Interviewer: A tyrosine sits among the largely hydrophobic strands of this site, on an ABM domain-containing protein from Actinomycetota.

The target is: MHARVSTYDTDDADRLMEGFESVTEQLEQIEGFSHAYFMVDRESGKAVSITIWESEDALTASSSKADELRKQGTQSTGTSIKSVDHYEIGQIVGTPSASGAQ

The starting 74-residue minibinder is: VSEETREALARMSVEELESNLVAAKMTRQILSTMFAKEDDDDQKPFLAKAINSVSALIMAIRSELRRQEEEANQ

Predicted starting complex, target first:
């Protein structure tokens, strides 16, 4: 599974969260989209979005549309996009065992 | 996690819960990798908060899976 991670600084956390919500339907329609997480901290004005894709090809092919949606979702929210990075996850590390590591 | 989140989880199938569990664990691993590399005094505490929030979500998903398994075994 593959991910795109974007970080943000915002002056208005509520407006930013509304902005993320406004593009969710379009994001979900992109081929190979799996899941997304949007986290905003009102106290620090920091935010992160993580989008998860079924394949490297899907991650790469979505870049242009994802860039459009990111700009659309952050416009007029007092938000700057700080970074956009790609990740490949081969195996989840640190998962507790079934024998009570919870 | 909020009551709204718990209610949403309760409406999910086992398959949906398992899919979300995998995605949430992947998200936590990404955030942990970012945290380990981060040196900025403002960004690092934010990443720690994000990791904690996703960890709480993971626990909520596991709890709902257990609840649904117990119902299925009645």
């Amino acid at each position: 599974m593959h991910a795109r991670v974007s970080t943000y600084d915002t002056d208005d956390a509520d407006r930013l969260m509304e902005g993320f919500e406004s593009v969710t339907e379009q994001l979900e329609q992109i081929e190979g989209f799996s899941h997304a997480y949007f986290m905003v901290d009102r106290e620090s004005g920091k935010a992160v979005s993580i989008t998860i894709w079924e394949s490297e090809d899907a991650l790469t092919a979505s870049s242009s549309k994802a860039d459009e949606l990111r700009k659309q979702g952050t416009q007029s929210t007092g938000t700057s996009i700080k970074s956009v990075d790609h990740y490949e996850i081969g195996q989840i590390v640190g998962t507790p065992s079934a024998s009570g590591a919870q | 996690v909020s009551e709204e989140t718990r209610e949403a989880l309760a409406r999910m199938s086992v398959e949906e819960l398992e899919s979300n569990l995998v995605a949430a664990k992947m998200t936590r691993q990404i955030l942990s990798t970012m945290f380990a590399k981060e040196d900025d005094d403002d960004q690092k505490p934010f990443l720690a908060k994000a990791i904690n929030s996703v960890s709480a979500l993971i626990m909520a998903i596991r709890s709902e899976l257990r609840r649904q398994e117990e119902e299925a075994n009645q």

How do they meet?

Designer: Binder helices 2 and 3 lie across those strands, around that tyrosine, the target's Tyr37. Every structure and outcome here is computed, and none is measured. Each variant mutates the reference, meaning the best binder so far.

Interviewer: What does M26A+D42E do?

Designer: The predicted effect is positive, making this the reference. On helix 2, the smaller Ala26 keeps target Met1 and Ile89, trading target His2 and Ile52 for Ile92. On helix 3, the longer Glu42 forms a salt bridge with target Lys46. Either mutation could be responsible.

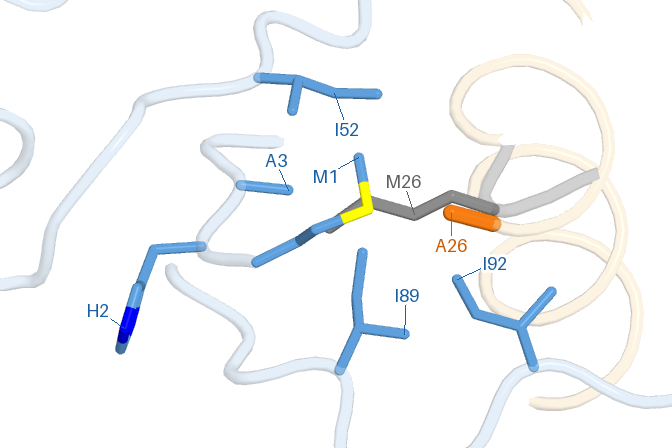
M26A near target Met1, Ile89 and Ile92, with the old side chain gray, the new orange and target residues blue. Here and below, any dashes link polar atoms that lie close in one sampled model; a bond that most other predictions lack is treated as absent in the text.

Interviewer: And N20Y+Q29V?

Designer: It ranks far worse, with no reliable binding pose. Valine cannot reproduce Gln29's hydrogen bonds to the target backbone at Gln91 and Val93, while tyrosine adds bulk near target His35. The cause is unresolved.

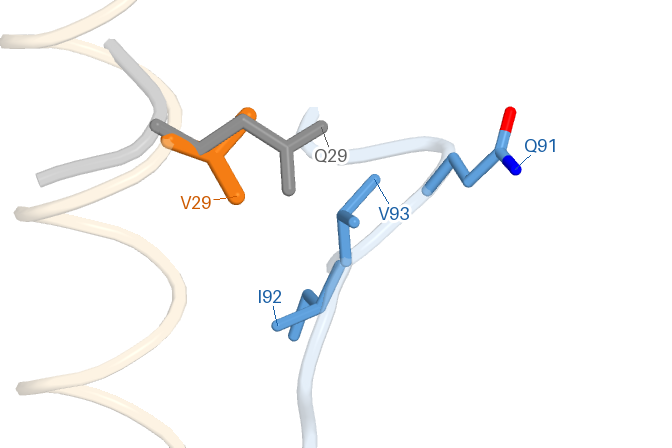
Q29V beside target Gln91, Ile92 and Val93.

Interviewer: What about I30L+A50D+L57I?

Designer: That is predicted to be severely damaging, leaving the placement uncertain. Binder Ile30 normally rests against target Val5, Tyr87 and Ile89, and binder Leu57 against target Tyr37. Altered branching might spoil that fit, or Asp50's charge might suit target Met39 poorly.

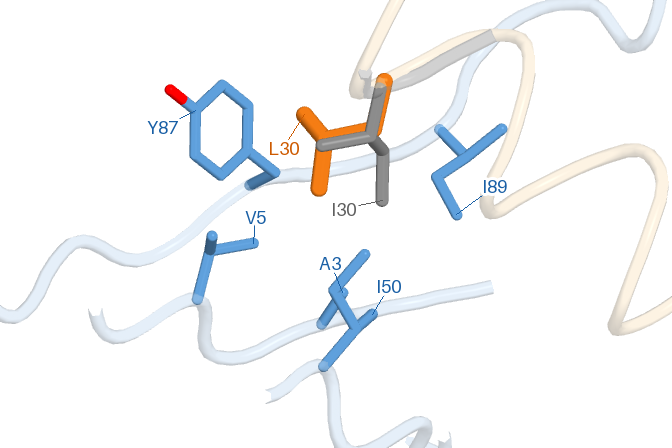
I30L, overlaid on the reference pose, near target Val5, Tyr87 and Ile89.

Interviewer: How does A23G+T27V+Q29A fare?

Designer: It is expected to be a weaker binder. Val27 preserves packing with target Tyr37 and Ile50, but Gly23 lacks the methyl that meets target His35 and Tyr37, and may loosen helix 2. Position 29 loses its hydrogen bonds, and binder Lys25 leaves target Ile92.

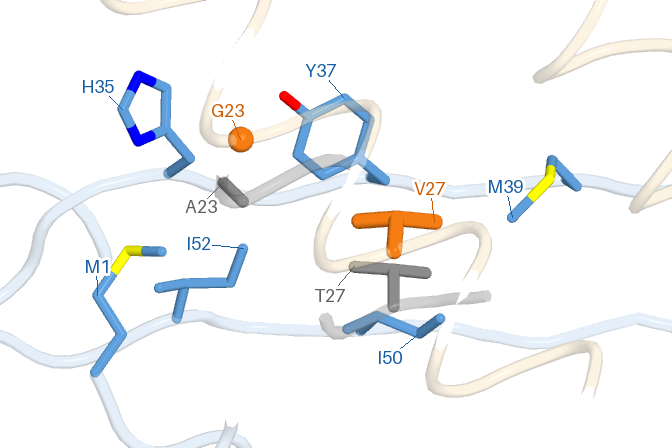
T27V and A23G near target His35, Tyr37 and Ile50.

Interviewer: And A23G+F46T?

Designer: The predicted effect is strongly negative, and no dependable complex emerges. On helix 3, Phe46 spreads across target Asp41, Lys46, Ala47 and Val48. Threonine probably cannot cover that patch, though the glycine may contribute.

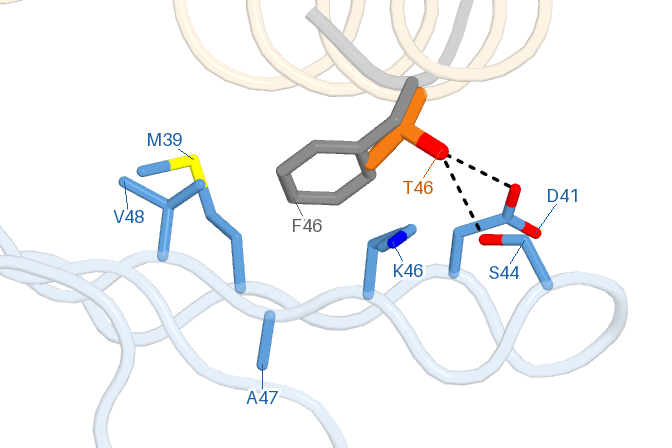
F46T facing target Asp41, Lys46 and Val48.

Interviewer: What happens with N20E+A23E+F46M?

Designer: It ranks far worse, without a settled pose. Two acids arrive near target His35 and Tyr37, where they might have to shed water, while binder position 46 exchanges its flat ring for a flexible chain.

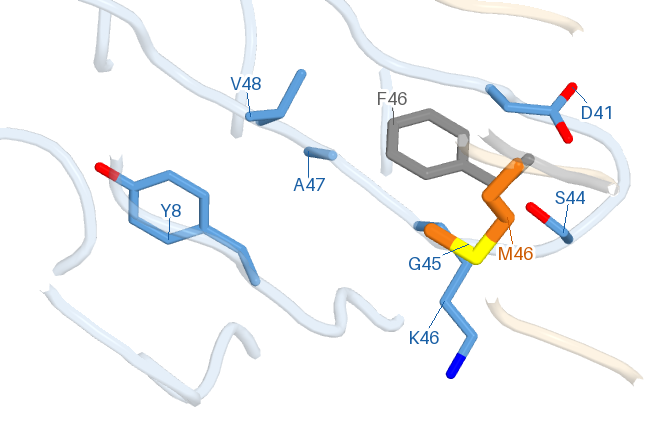
F46M, overlaid on the reference pose, near target Lys46 and Val48.

Interviewer: How about K49E+A50N?

Designer: This pair is predicted to be highly deleterious, and docking becomes uncertain. Lys49 on helix 3 forms salt bridges with target Asp41 and Glu43, so a glutamate there plausibly brings repulsion. Asn50 also adds polarity beside target Met39.

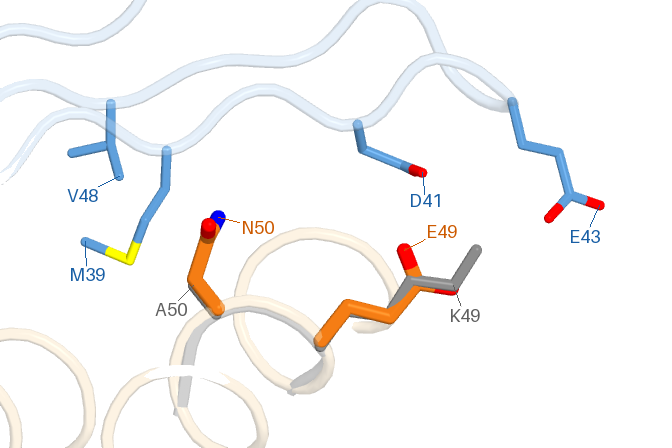
K49E and A50N, overlaid on the reference pose, near target Met39, Asp41 and Glu43.

Interviewer: And Q29A+K49S?

Designer: It is expected to be a much weaker binder. Ser49 loses both salt bridges, Ala29 loses the hydrogen bonds to the target backbone, and binder Ala26 leaves target Met1. Binder Phe46 picks up target Val40, apparently too little compensation.

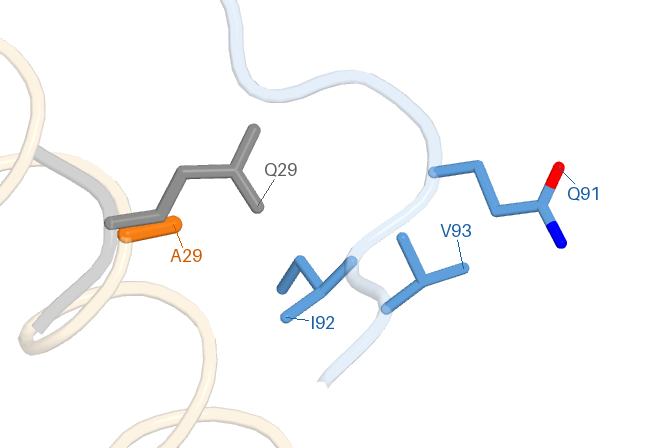
Q29A beside target Gln91, Ile92 and Val93.

Interviewer: What does N20L+A23H do?

Designer: It ranks far worse, with no trustworthy pose. Both helix 2 positions face target His35 and Tyr37, Asn20 only glancingly. Those contacts don't explain so large a drop.

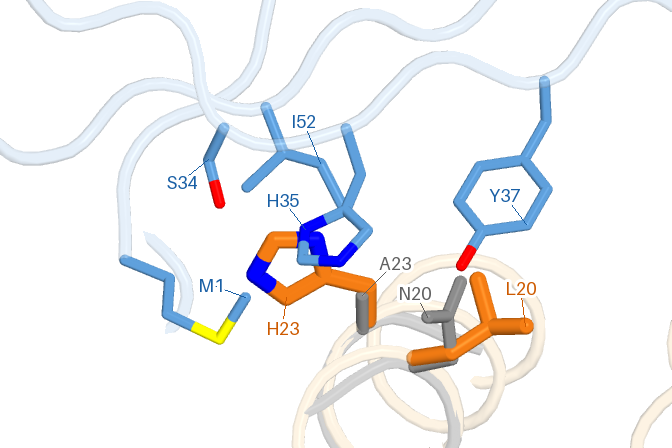
A23H and N20L, overlaid on the reference pose, near target His35 and Tyr37.

Interviewer: What about L31M+K49R+L57R?

Designer: The predicted effect is strongly negative. Met31 retains target Met39 and Ile50, and Arg57 adds a hydrogen bond to target Tyr37, but Arg49 pairs only with target Asp41. Binder Ser19, Ala23 and Ala26 all lose contacts, suggesting that the longer side chains shift helix 2.

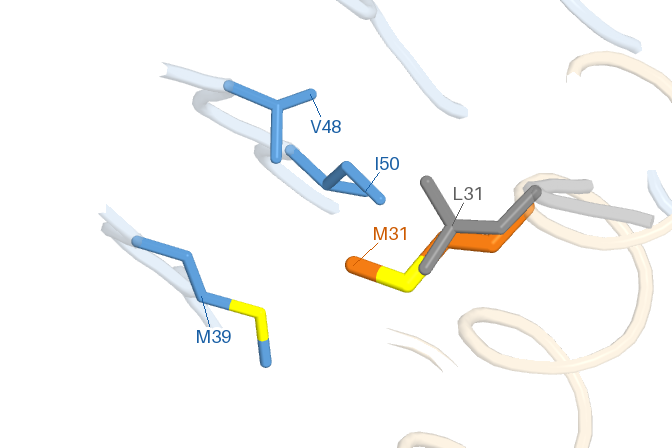
L31M against target Met39, Val48 and Ile50.

Interviewer: And A26T+F46M+K49R?

Designer: That is predicted to be very damaging, with no clear docking. Thr26 brings a hydroxyl to a hydrophobic spot by target Met1 and Ile89. F46M and K49R each recur in a poor variant, but neither appears alone.

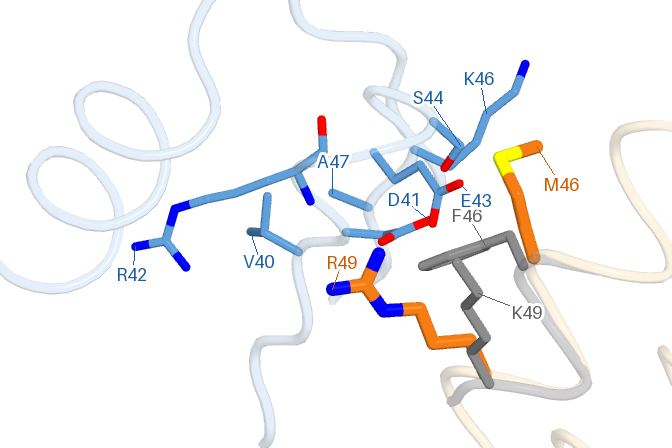
F46M and K49R, overlaid on the reference pose, near target Asp41, Glu43 and Lys46.

Interviewer: How does L31F+Q43A+L57F fare?

Designer: It ranks far worse and cannot be placed reliably. Rigid rings may crowd target Met39, Ile50 and Tyr37, where the leucines fit. Ala43 also removes a polar group near target Lys82.

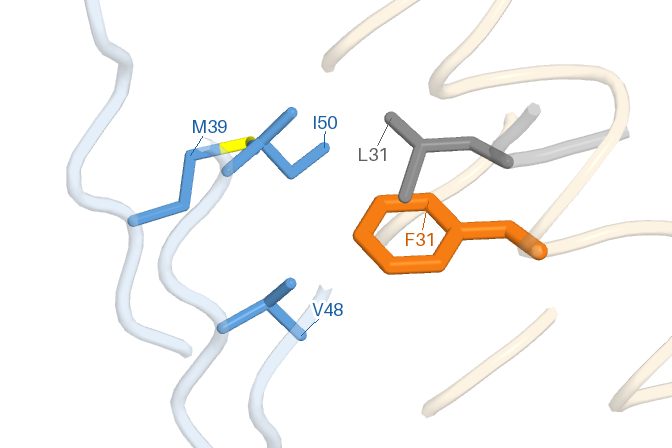
L31F beside target Met39, Val48 and Ile50.

Interviewer: And V22R+T27A+Q29L?

Designer: This is predicted to be beneficial and becomes the reference. Ala27 keeps target Tyr37 and Ile50, and binder Leu31 gains target Val48, perhaps because helix 2 settles closer. Arg22 and Leu29 only graze target Met1 and Ile89, respectively. The gain comes despite losing hydrogen bonds from binder Ser19 and Gln29, along with Lys25's packing.

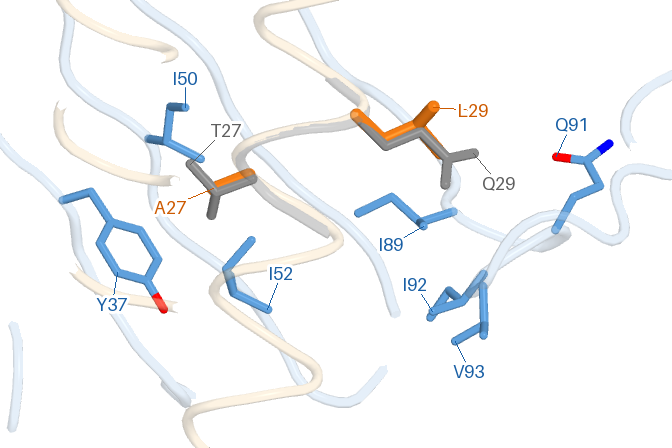
T27A and Q29L near target Tyr37, Ile50 and Ile89.

Interviewer: What happens with R22I+A23L+L31E?

Designer: It is expected to be a far weaker binder, lacking a credible pose. Glu31 puts a charge where leucine meets target Met39, Val48 and Ile50. That seems costly, although the other mutations may share the blame.

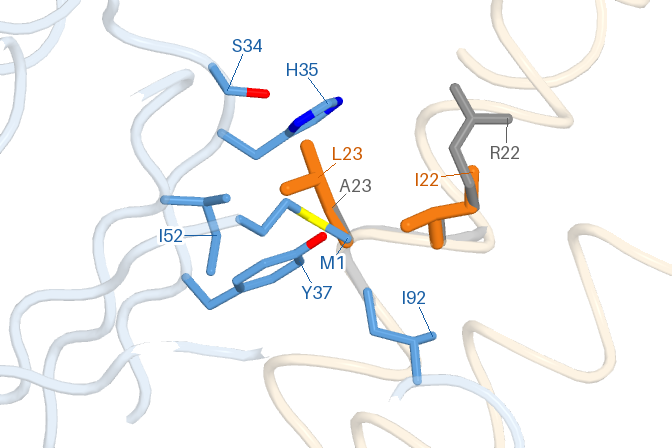
A23L and R22I, overlaid on the reference pose, near target Met1, His35 and Tyr37.

Interviewer: How about N20D+E42D+E69A?

Designer: It is predicted to be neutral, so the reference stays. Asp20 gains a hydrogen bond to target His35, while the shorter Asp42 loses the salt bridge to target Lys46, and helix 2 sheds some packing. Binder position 69 makes no lasting contact either way.

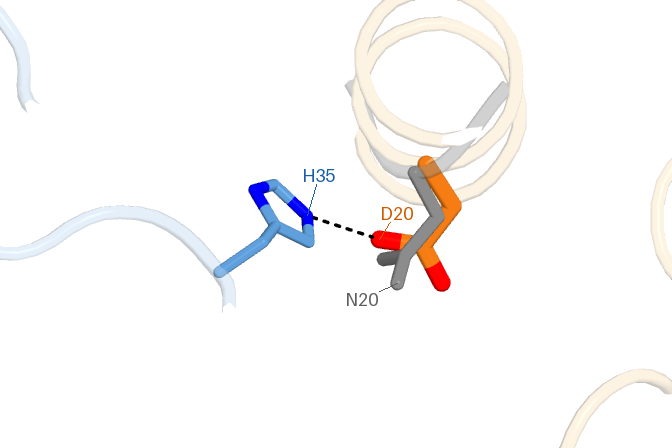
N20D beside target His35.

Interviewer: And N20L+M34L+F46N?

Designer: That is predicted to be strongly deleterious, leaving the pose unresolved. Small, polar Asn46 probably cannot replace the ring's packing, and Leu34 may not reach target Val5 as methionine does. Leu20's share is unknown.

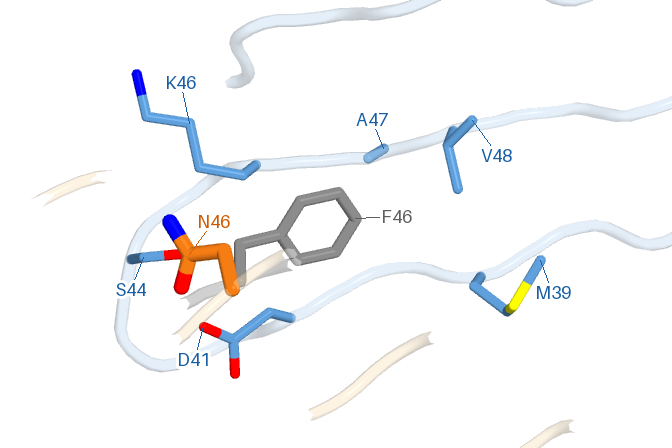
F46N, overlaid on the reference pose, near target Asp41, Lys46 and Val48.

Interviewer: What does L9Y+K25M+L29I do?

Designer: It ranks better and becomes the reference. Met25 lies against Ile92 in a target loop, where lysine makes no steady contact, and Ile29 brushes target Ile89 and Ile92. Extra hydrophobic coverage may explain the gain, though Tyr9 on helix 1 could act without touching the target.

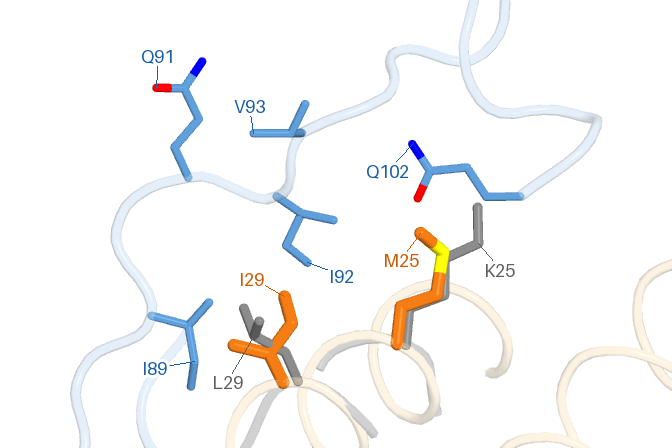
K25M and L29I near target Ile89 and Ile92.

Interviewer: What about A23Y+I29Q+K37S?

Designer: It is predicted to be tolerated, ranking about level, and isn't carried forward. Tyr23 adds contacts with target Met1, Ser34 and Ile52, so a large residue can fit there. Gln29 regains its hydrogen bonds to the target backbone. However, binder Ala26 and Ala27 lose some packing, and Ser37 gives up a faint contact with target Tyr87.

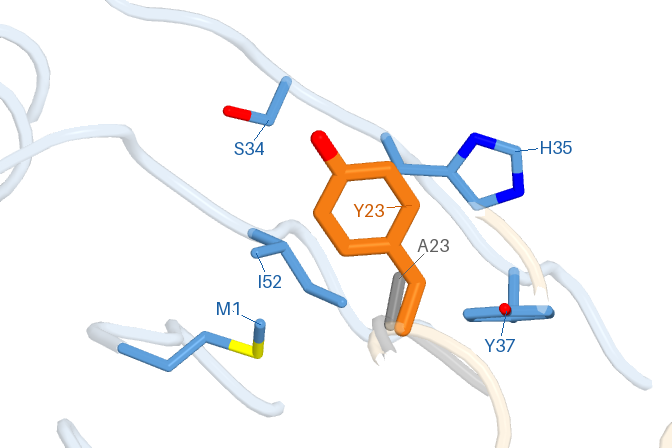
A23Y among target Met1, His35, Tyr37 and Ile52.

Interviewer: Which design comes out best overall?

Designer: The one carrying L9Y+V22R+K25M+M26A+T27A+Q29I+D42E, which ranks far better than the start and has a confidently predicted interface.

Its sequence is: VSEETREAYARMSVEELESNLRAAMAARIILSTMFAKEDDDEQKPFLAKAINSVSALIMAIRSELRRQEEEANQ

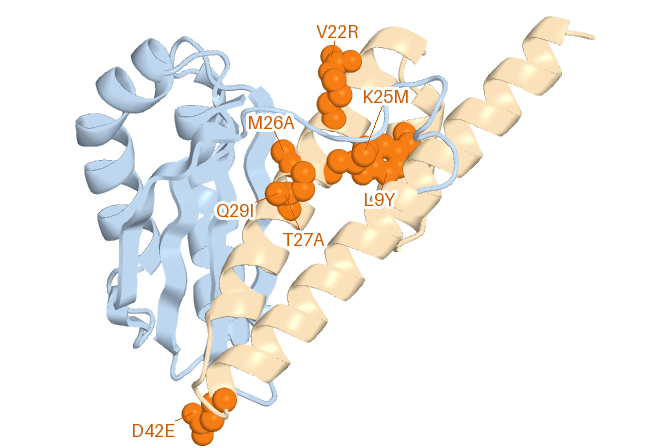
The final complex, with the target pale blue, the binder pale orange and side chains that differ from the start as orange spheres.

Interviewer: So what does this target want from a binder?

Designer: The predictions favor a hydrophobic face on helix 2: alanines at 26 and 27, Met25 against target Ile92, and Ile30, Leu31 and Met34 over the strands. Target Tyr37 is held by binder Ala23, Ala27 and Leu57, plus a hydrogen bond from Ala24's backbone. On helix 3, they favor aromatic Phe46 amid complementary charges, with Lys49 facing target Asp41 and Glu43, and Glu42 facing target Lys46.

Binder position 29 accepts polar or aliphatic residues, and 23 takes alanine or tyrosine. The predictions disfavor replacing Phe46 or Lys49, putting charge or rings at 31 and 57, and making 50 polar. Because the mutations come in groups, each of these preferences remains an inference.